# Designing an antibody against a GIY-YIG domain-containing protein

The target is a bacterial GIY-YIG domain-containing protein: MNSGAYQLYIKVKKDLRIRVGSLGVCFFPAGNYIYTGSAMKNLEQRIARHIEGAKKIHWHIDYLLSSKHAEIVKVRKYSSTERKECYYNQKILKKKGAFVPAKGFGSSDCRKCESHLVGIR

The starting antibody Fv, with heavy and light chains each numbered sequentially: VH: QVQLVQSGAEVRKPGASVTVSCKTSGYTFTKYKLVWVRQAPGQGLEWMGVISIRSGHSYFAQKFKGRVTLTRDTSTSTVFMELSSLRSDDTAIYYCARRDYIEHGGILTFRTGFWGQGTLVTVSS VL: DIVMTQSPLSLPVTPGEAASISCRSSQSVLDDDGDVELDWYLQKPGQSPQLLIYLVSNRFTGVPHRFSGSGSGTEFTLKISRVEAEDVGVYYCMQLVFPPTFGQGTKVEIK

This is the structural model for those sequences.
């Protein structure tokens, strides 16, 4: 099965100010972040693309990962035939110390999540 | 088969610079980051930094920031580590290693699975 | 940075004996999910380091079953149930809660 959700665990090594597409300039304090995404086809290829580094910008996360100060340190994969991206992201949003650096980050298709990129203090 | 072959031993005086090369083969060069680790005589291992081959971006441990430069040449599948303002305590074996990832139970984490043979750099007056 | 402290630093053994190496971290190496980012490496004499154990207790491909890892929180152990001559070298624990850091190493020798 090559479909499901994933979480990128990202270390941001210094404070960043980055333009993220139509979201404009966003501020990312140094620290730990969790990005939740999904792919209903080619899940492993999507994860590999994030790890290897994108050649072209397609998603909000590509803007952050283009910075040399952002590093993926772990990936968690959830195989599923159902879209569970928002389910898993809601669990991250409820973590102690969770904060949202940029509203609407990766969440255009989810009305329940303020952001699919969550900082953890 | 994956191979990382490093350049030969170097001798330098304090204040000089040295460059160690790491030529890779047996895999797609741009798919993996490379890590540099050193080992002073009789001492343990010390993580120095990492380079993304695709982007050319590097990150360094704080101790080495400002003195280490990592570059790559995709036409020769080679990474170069330059250490400047050498001191006698920079005498060490310098290793390059490929940063692989291992999946276990749906979790992918990063390891250094393939190592070069090491390059001795001696800094002496 | 997280400091990794190994003990003992030198471990002479007789072939066939068991060996045990401890590693302590200066702070938790648990991530927010409770996963423990702790590996063990062996550097045989004259060789580059090689991965033995990842994520505390998982043997890397080709590693004999006489090697086992355990631990939680800040304290971790590598055990060799019956040391063989080929097991001599320096053993390092390494944490991967960025930036990566190594323990000082434990030199295992035949006495």
């Amino acid at each position: 099965m090559n479909s499901g959700a994933y979480q990128l665990y990202i270390k941001v090594k210094k404070d960043l100010r980055i333009r993220v597409g139509s979201l404009g300039v966003c501020f990312f304090p140094a620290g730990n972040y969790i990005y939740t995404g999904s792919a209903m086809k080619n899940l492993e290829q999507r994860i590999a693309r994030h790890i290897e580094g994108a050649k072209k910008i397609h998603w909000h996360i590509d803007y952050l990962l283009s910075s040399k100060h952002a590093e993926i340190v772990k990936v968690r994969k959830y195989s599923s035939t159902e879209r569970k991206e928002c389910y898993y992201n809601q669990k991250i949003l409820k973590k102690k110390g969770a904060f949202v650096p940029a509203k609407g980050f990766g969440s255009s298709d989810c009305r329940k999540c303020e952001s699919h990129l969550v900082g953890i203090r | 088969q994956v191979q990382l072959v490093q350049s030969g031993a170097e001798v330098r005086k304090p204040g000089a610079s040295v460059t160690v090369s790491c030529k890779t083969s047996g895999y797609t060069f741009t798919k993996y980051k490379l890590v540099w680790v050193r080992q002073a005589p009789g001492q343990g291992l010390e993580w120095m930094g990492v380079i993304s081959i695709r982007s050319g971006h590097s990150y360094f441990a704080q101790k080495f920031k400002g003195r280490v430069t990592l570059t790559r040449d995709t036409s020769t599948s080679t990474v170069f580590m330059e250490l400047s303002s050498l001191r006698s305590d920079d005498t060490a074996i310098y290793y390059c290693a490929r940063r692989d990832y291992i999946e276990h139970g749906g979790i992918l984490t990063f390891r250094t699975g393939f190592w070069g043979q090491g390059t001795l750099v001696t800094v002496s007056s | 940075d997280i400091v990794m402290t190994q003990s003992p630093l030198s471990l002479p053994v007789t072939p066939g004996e068991a060996a045990s190496i401890s590693c302590r971290s200066s702070q938790s190496v648990l991530d927010d999910d409770g996963d423990v980012e702790l590996d063990w490496y062996l550097q045989k004499p004259g060789q580059s380091p090689q991965l033995l154990i990842y994520l505390v207790s998982n043997r890397f491909t080709g590693v004999p079953h006489r090697f086992s890892g355990s631990g939680s929180g800040t304290e971790f152990t590598l055990k060799i149930s019956r040391v063989e001559a080929e097991d001599v070298g320096v053993y390092y624990c390494m944490q991967l809660v960025f930036p990566p850091t190594f323990g000082q190493g434990t030199k295992v020798e035949i006495k």

All structures and binding changes described here are computational predictions, not experimental observations.

Design 1. Heavy Ser58Thr in CDR-H2 and heavy Glu103Tyr in CDR-H3 are together computed to be strongly unfavorable against the starting antibody, our first reference. Heavy position 58 makes no lasting contact with either side chain. Heavy Glu103 forms a salt bridge with target Lys77, despite lying near the like-charged target Glu44. Tyrosine only rests against that lysine, so the lost charge pairing is the likelier cause.

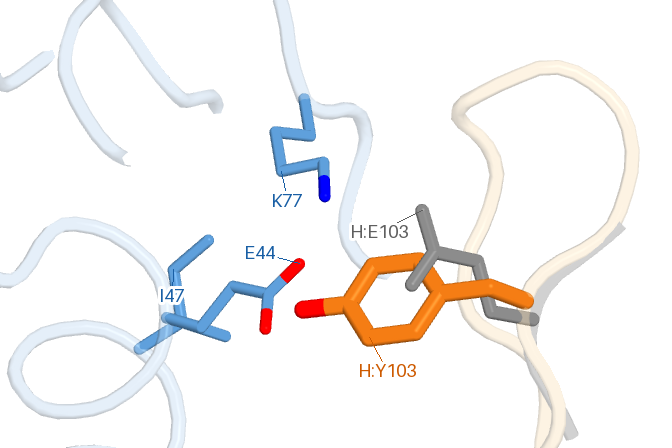
Heavy Glu103Tyr with target Glu44, Ile47 and Lys77, showing the old side chain in gray, the new one in orange and target residues in blue. In every panel, a dashed line is a polar contact in that particular model; the description keeps to bonds found in a majority of the models.

Design 2. Heavy Tyr101Phe, in CDR-H3, is predicted to be damaging. Both rings lie against Ile51 on a target helix, and the only contact lost is elsewhere, between heavy Arg54 and target Glu52. The hydroxyl may help position the loop or suit a partly exposed site, but the contacts do not show why removing it matters.

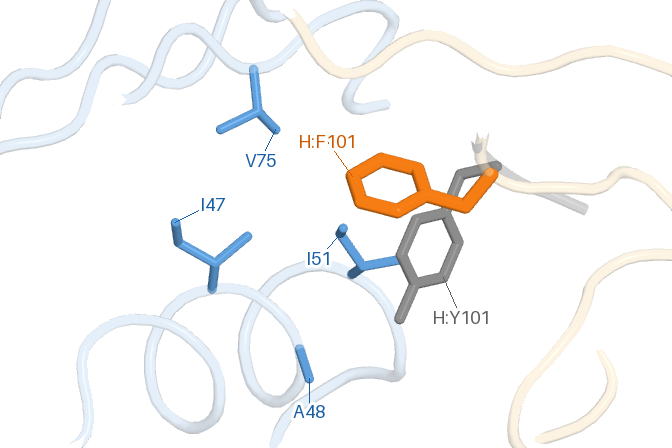
Heavy Tyr101Phe with target Ile47, Ala48, Ile51 and Val75.

Design 3. On its own, heavy Glu103Tyr is computed to be strongly unfavorable, so it is enough to account for design 1. The salt bridge to target Lys77 again gives way to simple packing. Neither relief from the repulsion of target Glu44 nor a new contact between heavy Leu108 and target Ile51 compensates, which suggests that this position needs its negative charge.

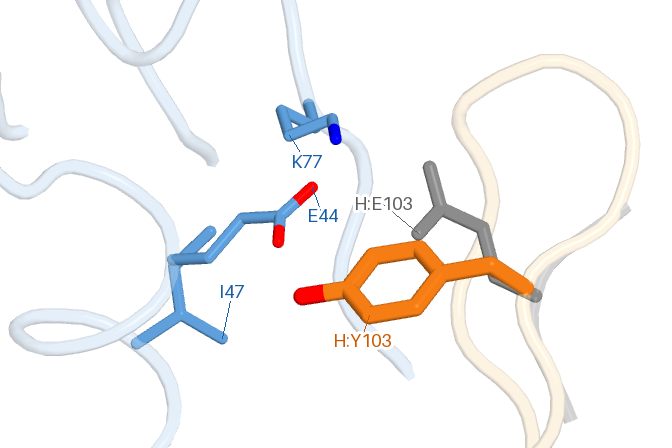
Heavy Glu103Tyr with target Glu44, Ile47 and Lys77.

Design 4. For heavy Gly106Lys in CDR-H3, the prediction is severe damage. The backbone hydrogen bond to target Lys77 survives and the new side chain reaches target Tyr78, but heavy Leu108 and Thr109 lose their packing against target Val75 and Lys74. Glycine may permit a loop shape that lysine strains, and a positive charge is probably unwelcome near target Arg76 and Lys77.

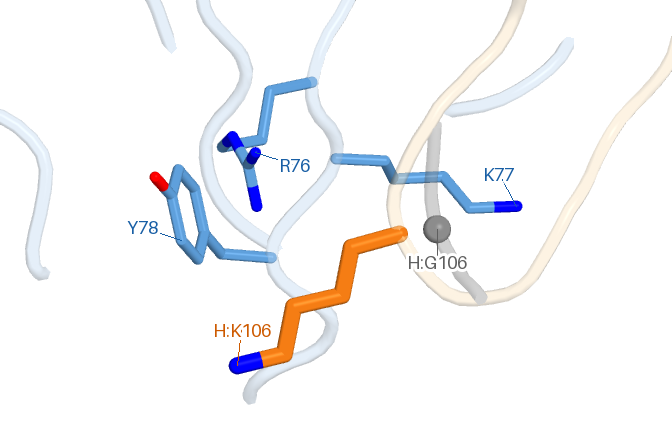
Heavy Gly106Lys with target Arg76, Lys77 and Tyr78.

Design 5. Pairing heavy Tyr101Pro with heavy Phe110Met, both in CDR-H3, is computed to be highly unfavorable. Proline only grazes target Ile51, which tyrosine covered. Heavy Phe110 spans target Ile51, Ile72 and Val73, whereas methionine keeps just Ile51, and heavy Leu108 slips off target Val75. Poorer coverage of this hydrophobic patch is a plausible cause, though the cost cannot be divided between the substitutions.

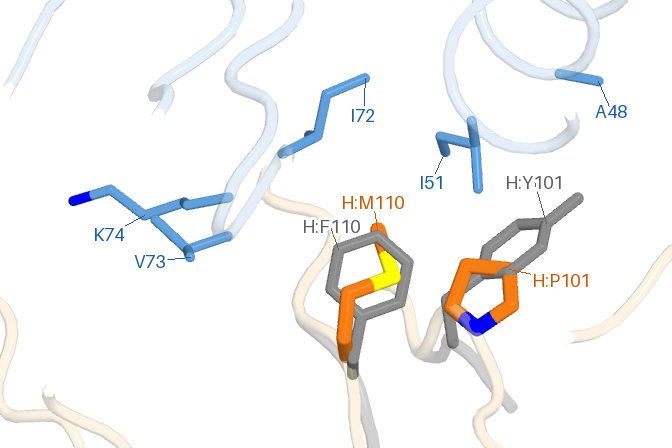
Heavy Phe110Met and Tyr101Pro with target Ala48, Ile51, Ile72, Val73 and Lys74.

Design 6. Light Asp35Tyr, in CDR-L1, is predicted to be tolerated, with no real gain or loss, so the reference stays. The aspartate forms salt bridges with target Lys74 and Arg76, while tyrosine finds no stable partner. Heavy Leu108 also loses its packing against target Val75. Light Asp31 and Asp33 still offer negative charge to this basic surface, which may make Asp35 dispensable.

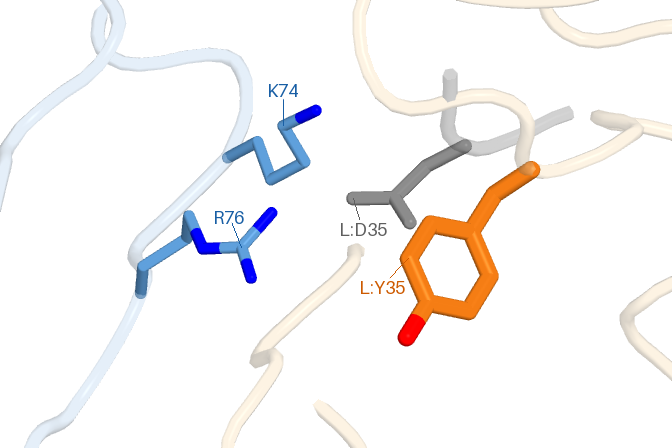
Light Asp35Tyr with target Lys74 and Arg76.

Design 7. Heavy Ser52Arg in CDR-H2, combined with heavy Leu108Ile in CDR-H3, is computed to be favorable, and this design becomes the reference. The serine made no lasting contact. Arginine is long enough to hydrogen-bond to the backbone of target Leu65, Ser67 and Ala70, lie along Lys68 and form a salt bridge with Glu71. Heavy Ile108 keeps leucine's backbone hydrogen bond and packing with target Val75, while heavy Arg54 gives up some of its hold on target Glu52 and Gly53. The new arginine is the more obvious source of the gain, but neither substitution is tested alone.

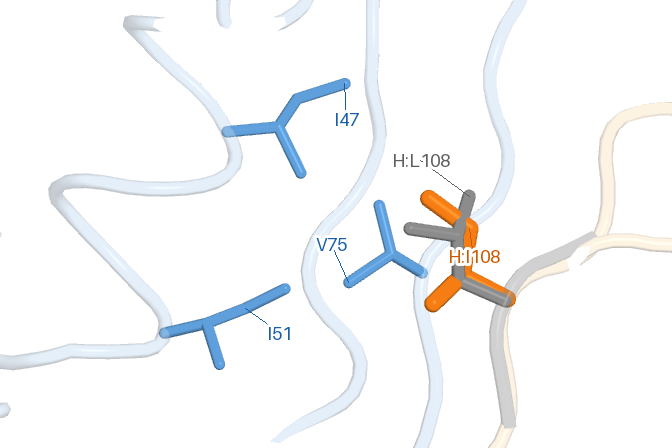
Heavy Leu108Ile with target Ile47, Ile51 and Val75.

Design 8. In CDR-L3, light Phe98Leu is computed to be neutral and is not carried forward. The phenylalanine lies against target Lys13, and leucine touches target Glu71 instead. Each puts a nonpolar group beside a charged residue, so one modest contact probably replaces another.

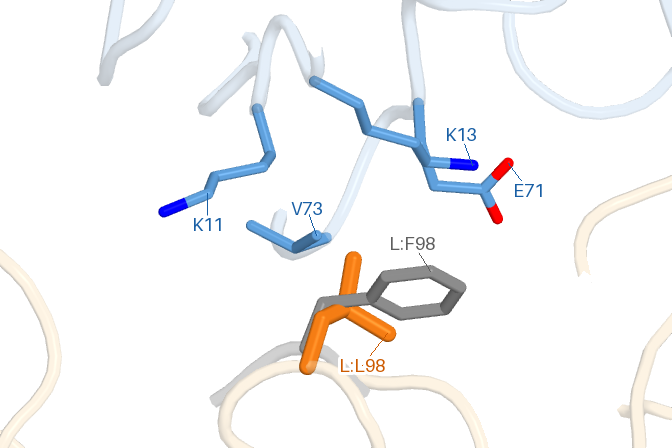
Light Phe98Leu with target Lys11, Lys13, Glu71 and Val73.

Design 9. Light Asp33Gln and Asp35Asn, both in CDR-L1, are predicted to be tolerated, leaving the reference unchanged. Both aspartates lose their salt bridges to target Lys74 and Arg76. Glutamine stays against target Tyr9 without the former hydrogen bond, asparagine only brushes target Lys74, and heavy Thr109 loses its packing there. Exposed salt bridges often yield little once the cost of shedding water is paid, which could explain the indifference.

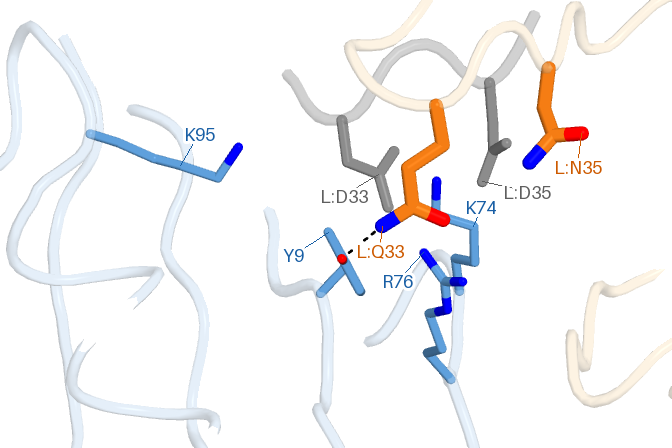
Light Asp33Gln and Asp35Asn with target Tyr9, Lys74, Arg76 and Lys95.

Design 10. Heavy Glu103Asp together with light Asp32Gly, in CDR-L1, is predicted to be tolerated but brings no advantage, and neither is kept. The shorter acid still pairs with target Lys77 and still sits near target Glu44. Light position 32 only skims the target before and after, and heavy Arg54 regains its salt bridge to target Glu52. Set beside the tyrosine result, this suggests that charge matters more than length at heavy 103.

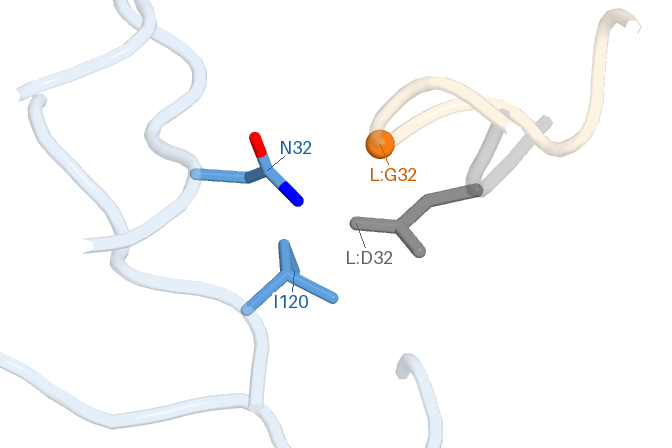
Light Asp32Gly with target Asn32 and Ile120.

Design 11. The CDR-H3 substitution heavy Ile107Leu is predicted to be advantageous, giving a new reference. Both isomers lie against target Lys74 and Arg76, whose long aliphatic stems can accommodate a nonpolar neighbor. Heavy Arg52 actually loses its salt bridge to target Glu71, and heavy Thr109 eases away from target Lys74. The contacts therefore do not explain the gain, although leucine's branching, farther from the backbone, may fit better.

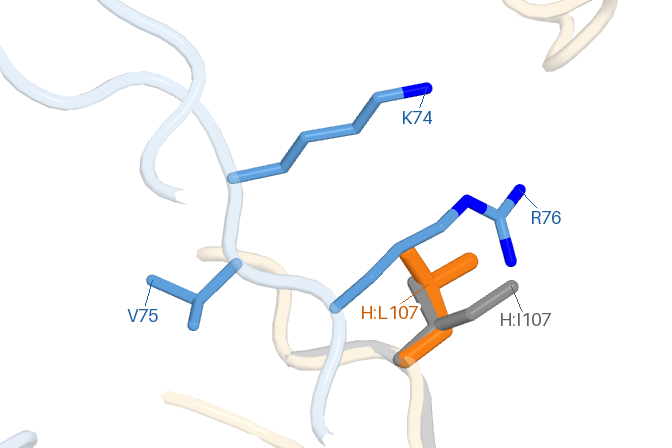
Heavy Ile107Leu with target Lys74, Val75 and Arg76.

Design 12. Heavy Arg99His and Thr109Asn, both in CDR-H3, are jointly computed to be very unfavorable. Histidine loses the arginine's salt bridge to target Glu71, though heavy Arg52 resumes pairing with that acid. Heavy 109 has only a marginal contact with target Lys74 either way. Heavy Arg54 also loses its hydrogen bond to the backbone of target Glu52. The lost charge at heavy 99 is one candidate, but a change in loop shape from either substitution is another.

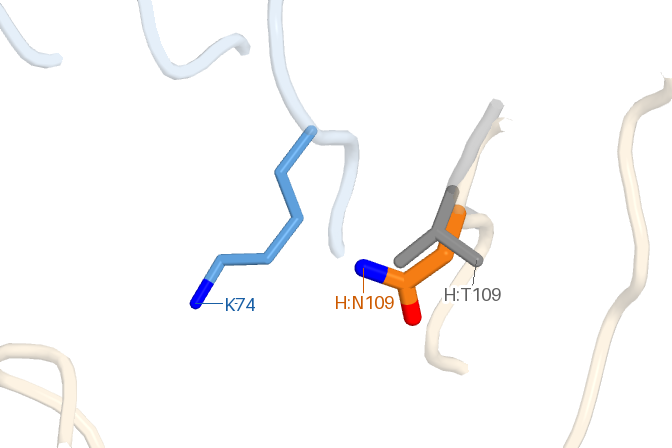
Heavy Thr109Asn with target Lys74.

Design 13. The prediction for heavy Arg54Lys in CDR-H2 with heavy Phe110Arg is that the pair is damaging. Lysine hydrogen-bonds to the backbone of target Gly53 instead of Glu52 and avoids the repulsion from target Lys55. Heavy Arg110 gains a salt bridge to target Glu71 and still touches Val73, but abandons Ile51 and Ile72. Light Asp33 also lets go of target Lys74. As in design 5, uncovering the hydrophobic patch may be costly, though the substitutions are not separated.

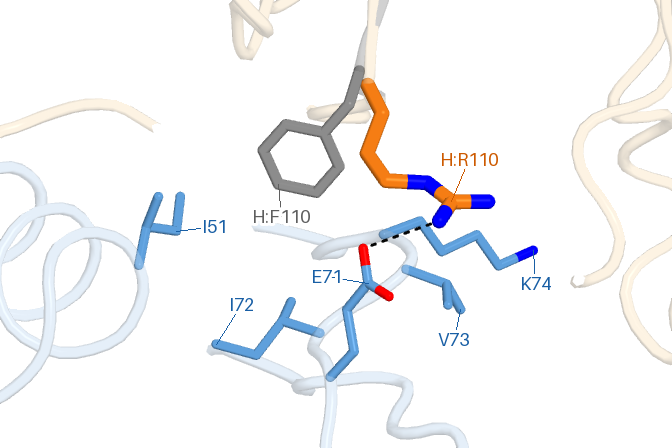
Heavy Phe110Arg with target Ile51, Glu71, Ile72, Val73 and Lys74.

Design 14. Light Asp33Leu is predicted to be tolerated, with essentially no change, and is not adopted. Leucine keeps the packing against target Tyr9 and Lys74 but cannot make the hydrogen bond to Tyr9 or the salt bridges to Lys74 and Arg76. Light Glu37 now pairs with target Lys74. As in design 9, the charge at light 33 appears replaceable.

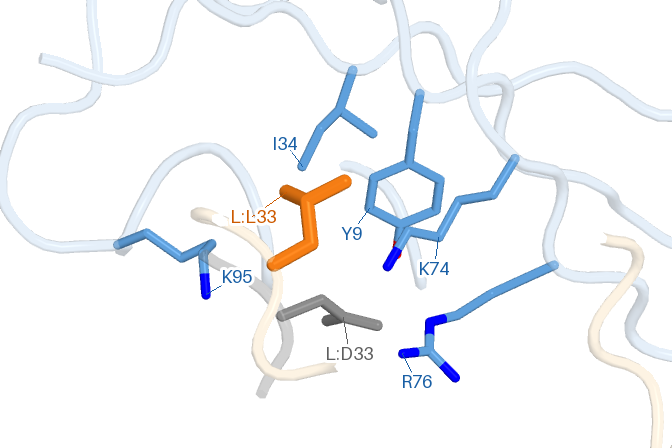
Light Asp33Leu with target Tyr9, Ile34, Lys74, Arg76 and Lys95.

Design 15. Light Asp32Asn plus light Glu37Phe, both in CDR-L1, is computed to be favorable and becomes the reference. Light 32 trades a hydrogen bond to target Asn32 for a faint contact with target Ile120. Light Glu37 had no stable partner in the previous reference, whereas phenylalanine lies against target Lys74. Light Asp33 stops packing on that lysine and gains a salt bridge to target Lys95. An aromatic ring suits a lysine's stem and charge, and thinning the loop's crowded acids may also help, but the credit belongs to the pair.

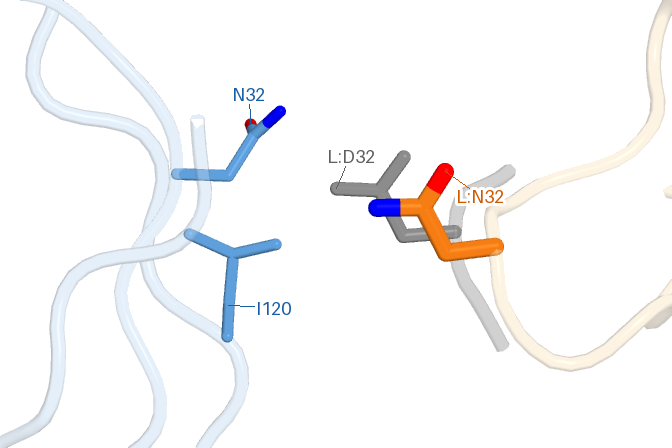
Light Asp32Asn with target Asn32 and Ile120.

Design 16. Heavy Tyr59Gln in CDR-H2 and heavy Arg99Val are together computed to be neutral, so the reference holds. Glutamine keeps tyrosine's contact with target Lys13 and adds a hydrogen bond to it. Valine loses the salt bridge to target Glu71. These effects may cancel, or both may be small. Either way, the heavy Arg99 salt bridge looks nonessential here, and its loss alone is a doubtful explanation for design 12.

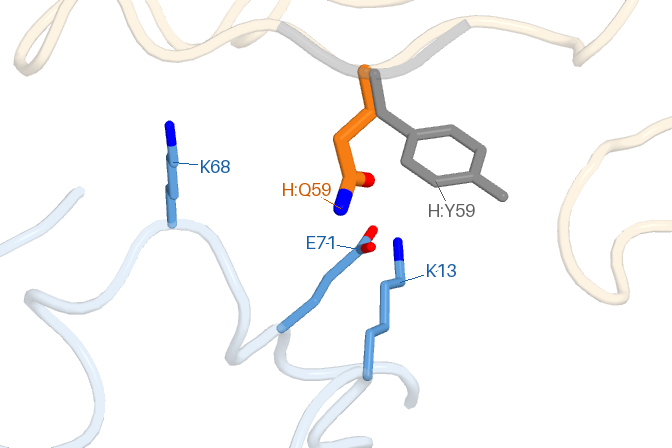
Heavy Tyr59Gln with target Lys13, Lys68 and Glu71.

Design 17. Heavy Ile108Lys with heavy Thr109Ala is predicted to be severely damaging. Lysine keeps the backbone hydrogen bond and packing with target Val75, and adds contact with target Ile47 and a salt bridge to target Glu44. Alanine loses threonine's slight touch on target Lys74. The richer contacts do not explain the result. Burying a charge among hydrophobic residues could be costly, or the threonine, also replaced in design 12, could be supporting the loop.

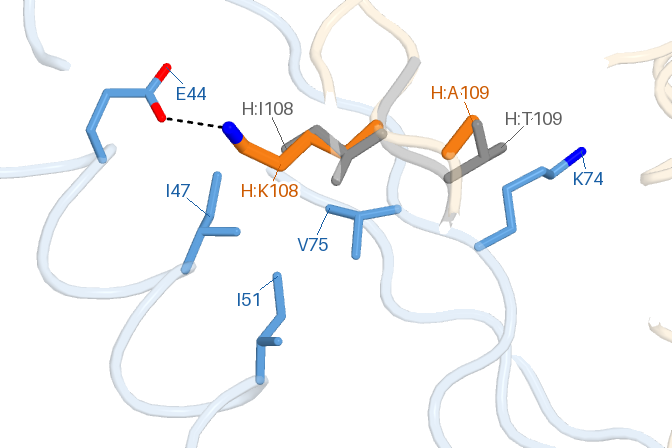
Heavy Ile108Lys and Thr109Ala with target Glu44, Ile47, Ile51, Lys74 and Val75.

The best design overall is design 15, which carries heavy Ser52Arg, Ile107Leu and Leu108Ile along with light Asp32Asn and Glu37Phe. It is computed to be far more favorable than the starting antibody, and its interface is predicted with confidence.

Its sequence is: VH: QVQLVQSGAEVRKPGASVTVSCKTSGYTFTKYKLVWVRQAPGQGLEWMGVIRIRSGHSYFAQKFKGRVTLTRDTSTSTVFMELSSLRSDDTAIYYCARRDYIEHGGLITFRTGFWGQGTLVTVSS VL: DIVMTQSPLSLPVTPGEAASISCRSSQSVLDNDGDVFLDWYLQKPGQSPQLLIYLVSNRFTGVPHRFSGSGSGTEFTLKISRVEAEDVGVYYCMQLVFPPTFGQGTKVEIK

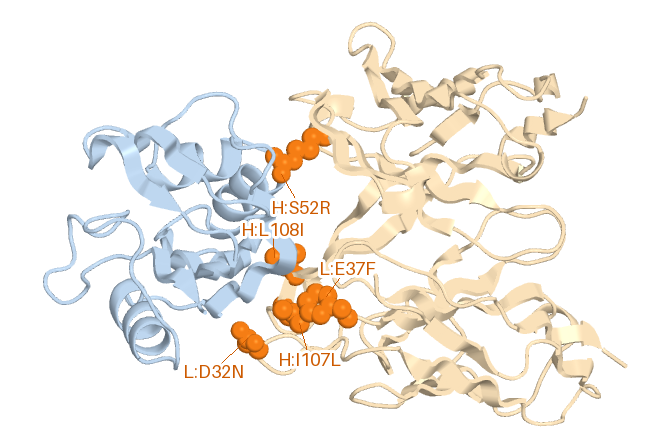
The final complex, with the target in pale blue, the antibody in pale orange and side chains that differ from the start as orange spheres.

The predictions favor a binder whose CDR-H3 runs along the target strand from Val75 to Lys77, held by backbone hydrogen bonds from heavy 106 and 108. That loop does best with glycine at heavy 106, leucine at 107 and a branched hydrophobic residue at 108. Heavy Tyr101 and Phe110 supply aromatic cover for the patch of target Ile51, Ile72 and Val73, and heavy 103 should be an acid facing target Lys77.

Around this core, the predictions favor heavy Arg52 reaching the target backbone at Ser67 and Ala70, and light Phe37 against target Lys74, although each arrived with a second substitution. The salt bridges from light 33 and 35 appear optional, and light 98 accepts leucine as well as phenylalanine.

The changes to avoid, on these predictions, are tyrosine at heavy 103, phenylalanine at heavy 101 and lysine at heavy 106. Paired substitutions also argue for caution in replacing heavy Thr109 or Phe110 and in placing a charge at heavy 108. On this target, a new salt bridge is a poor reason to disturb the shape and hydrophobic fit of CDR-H3.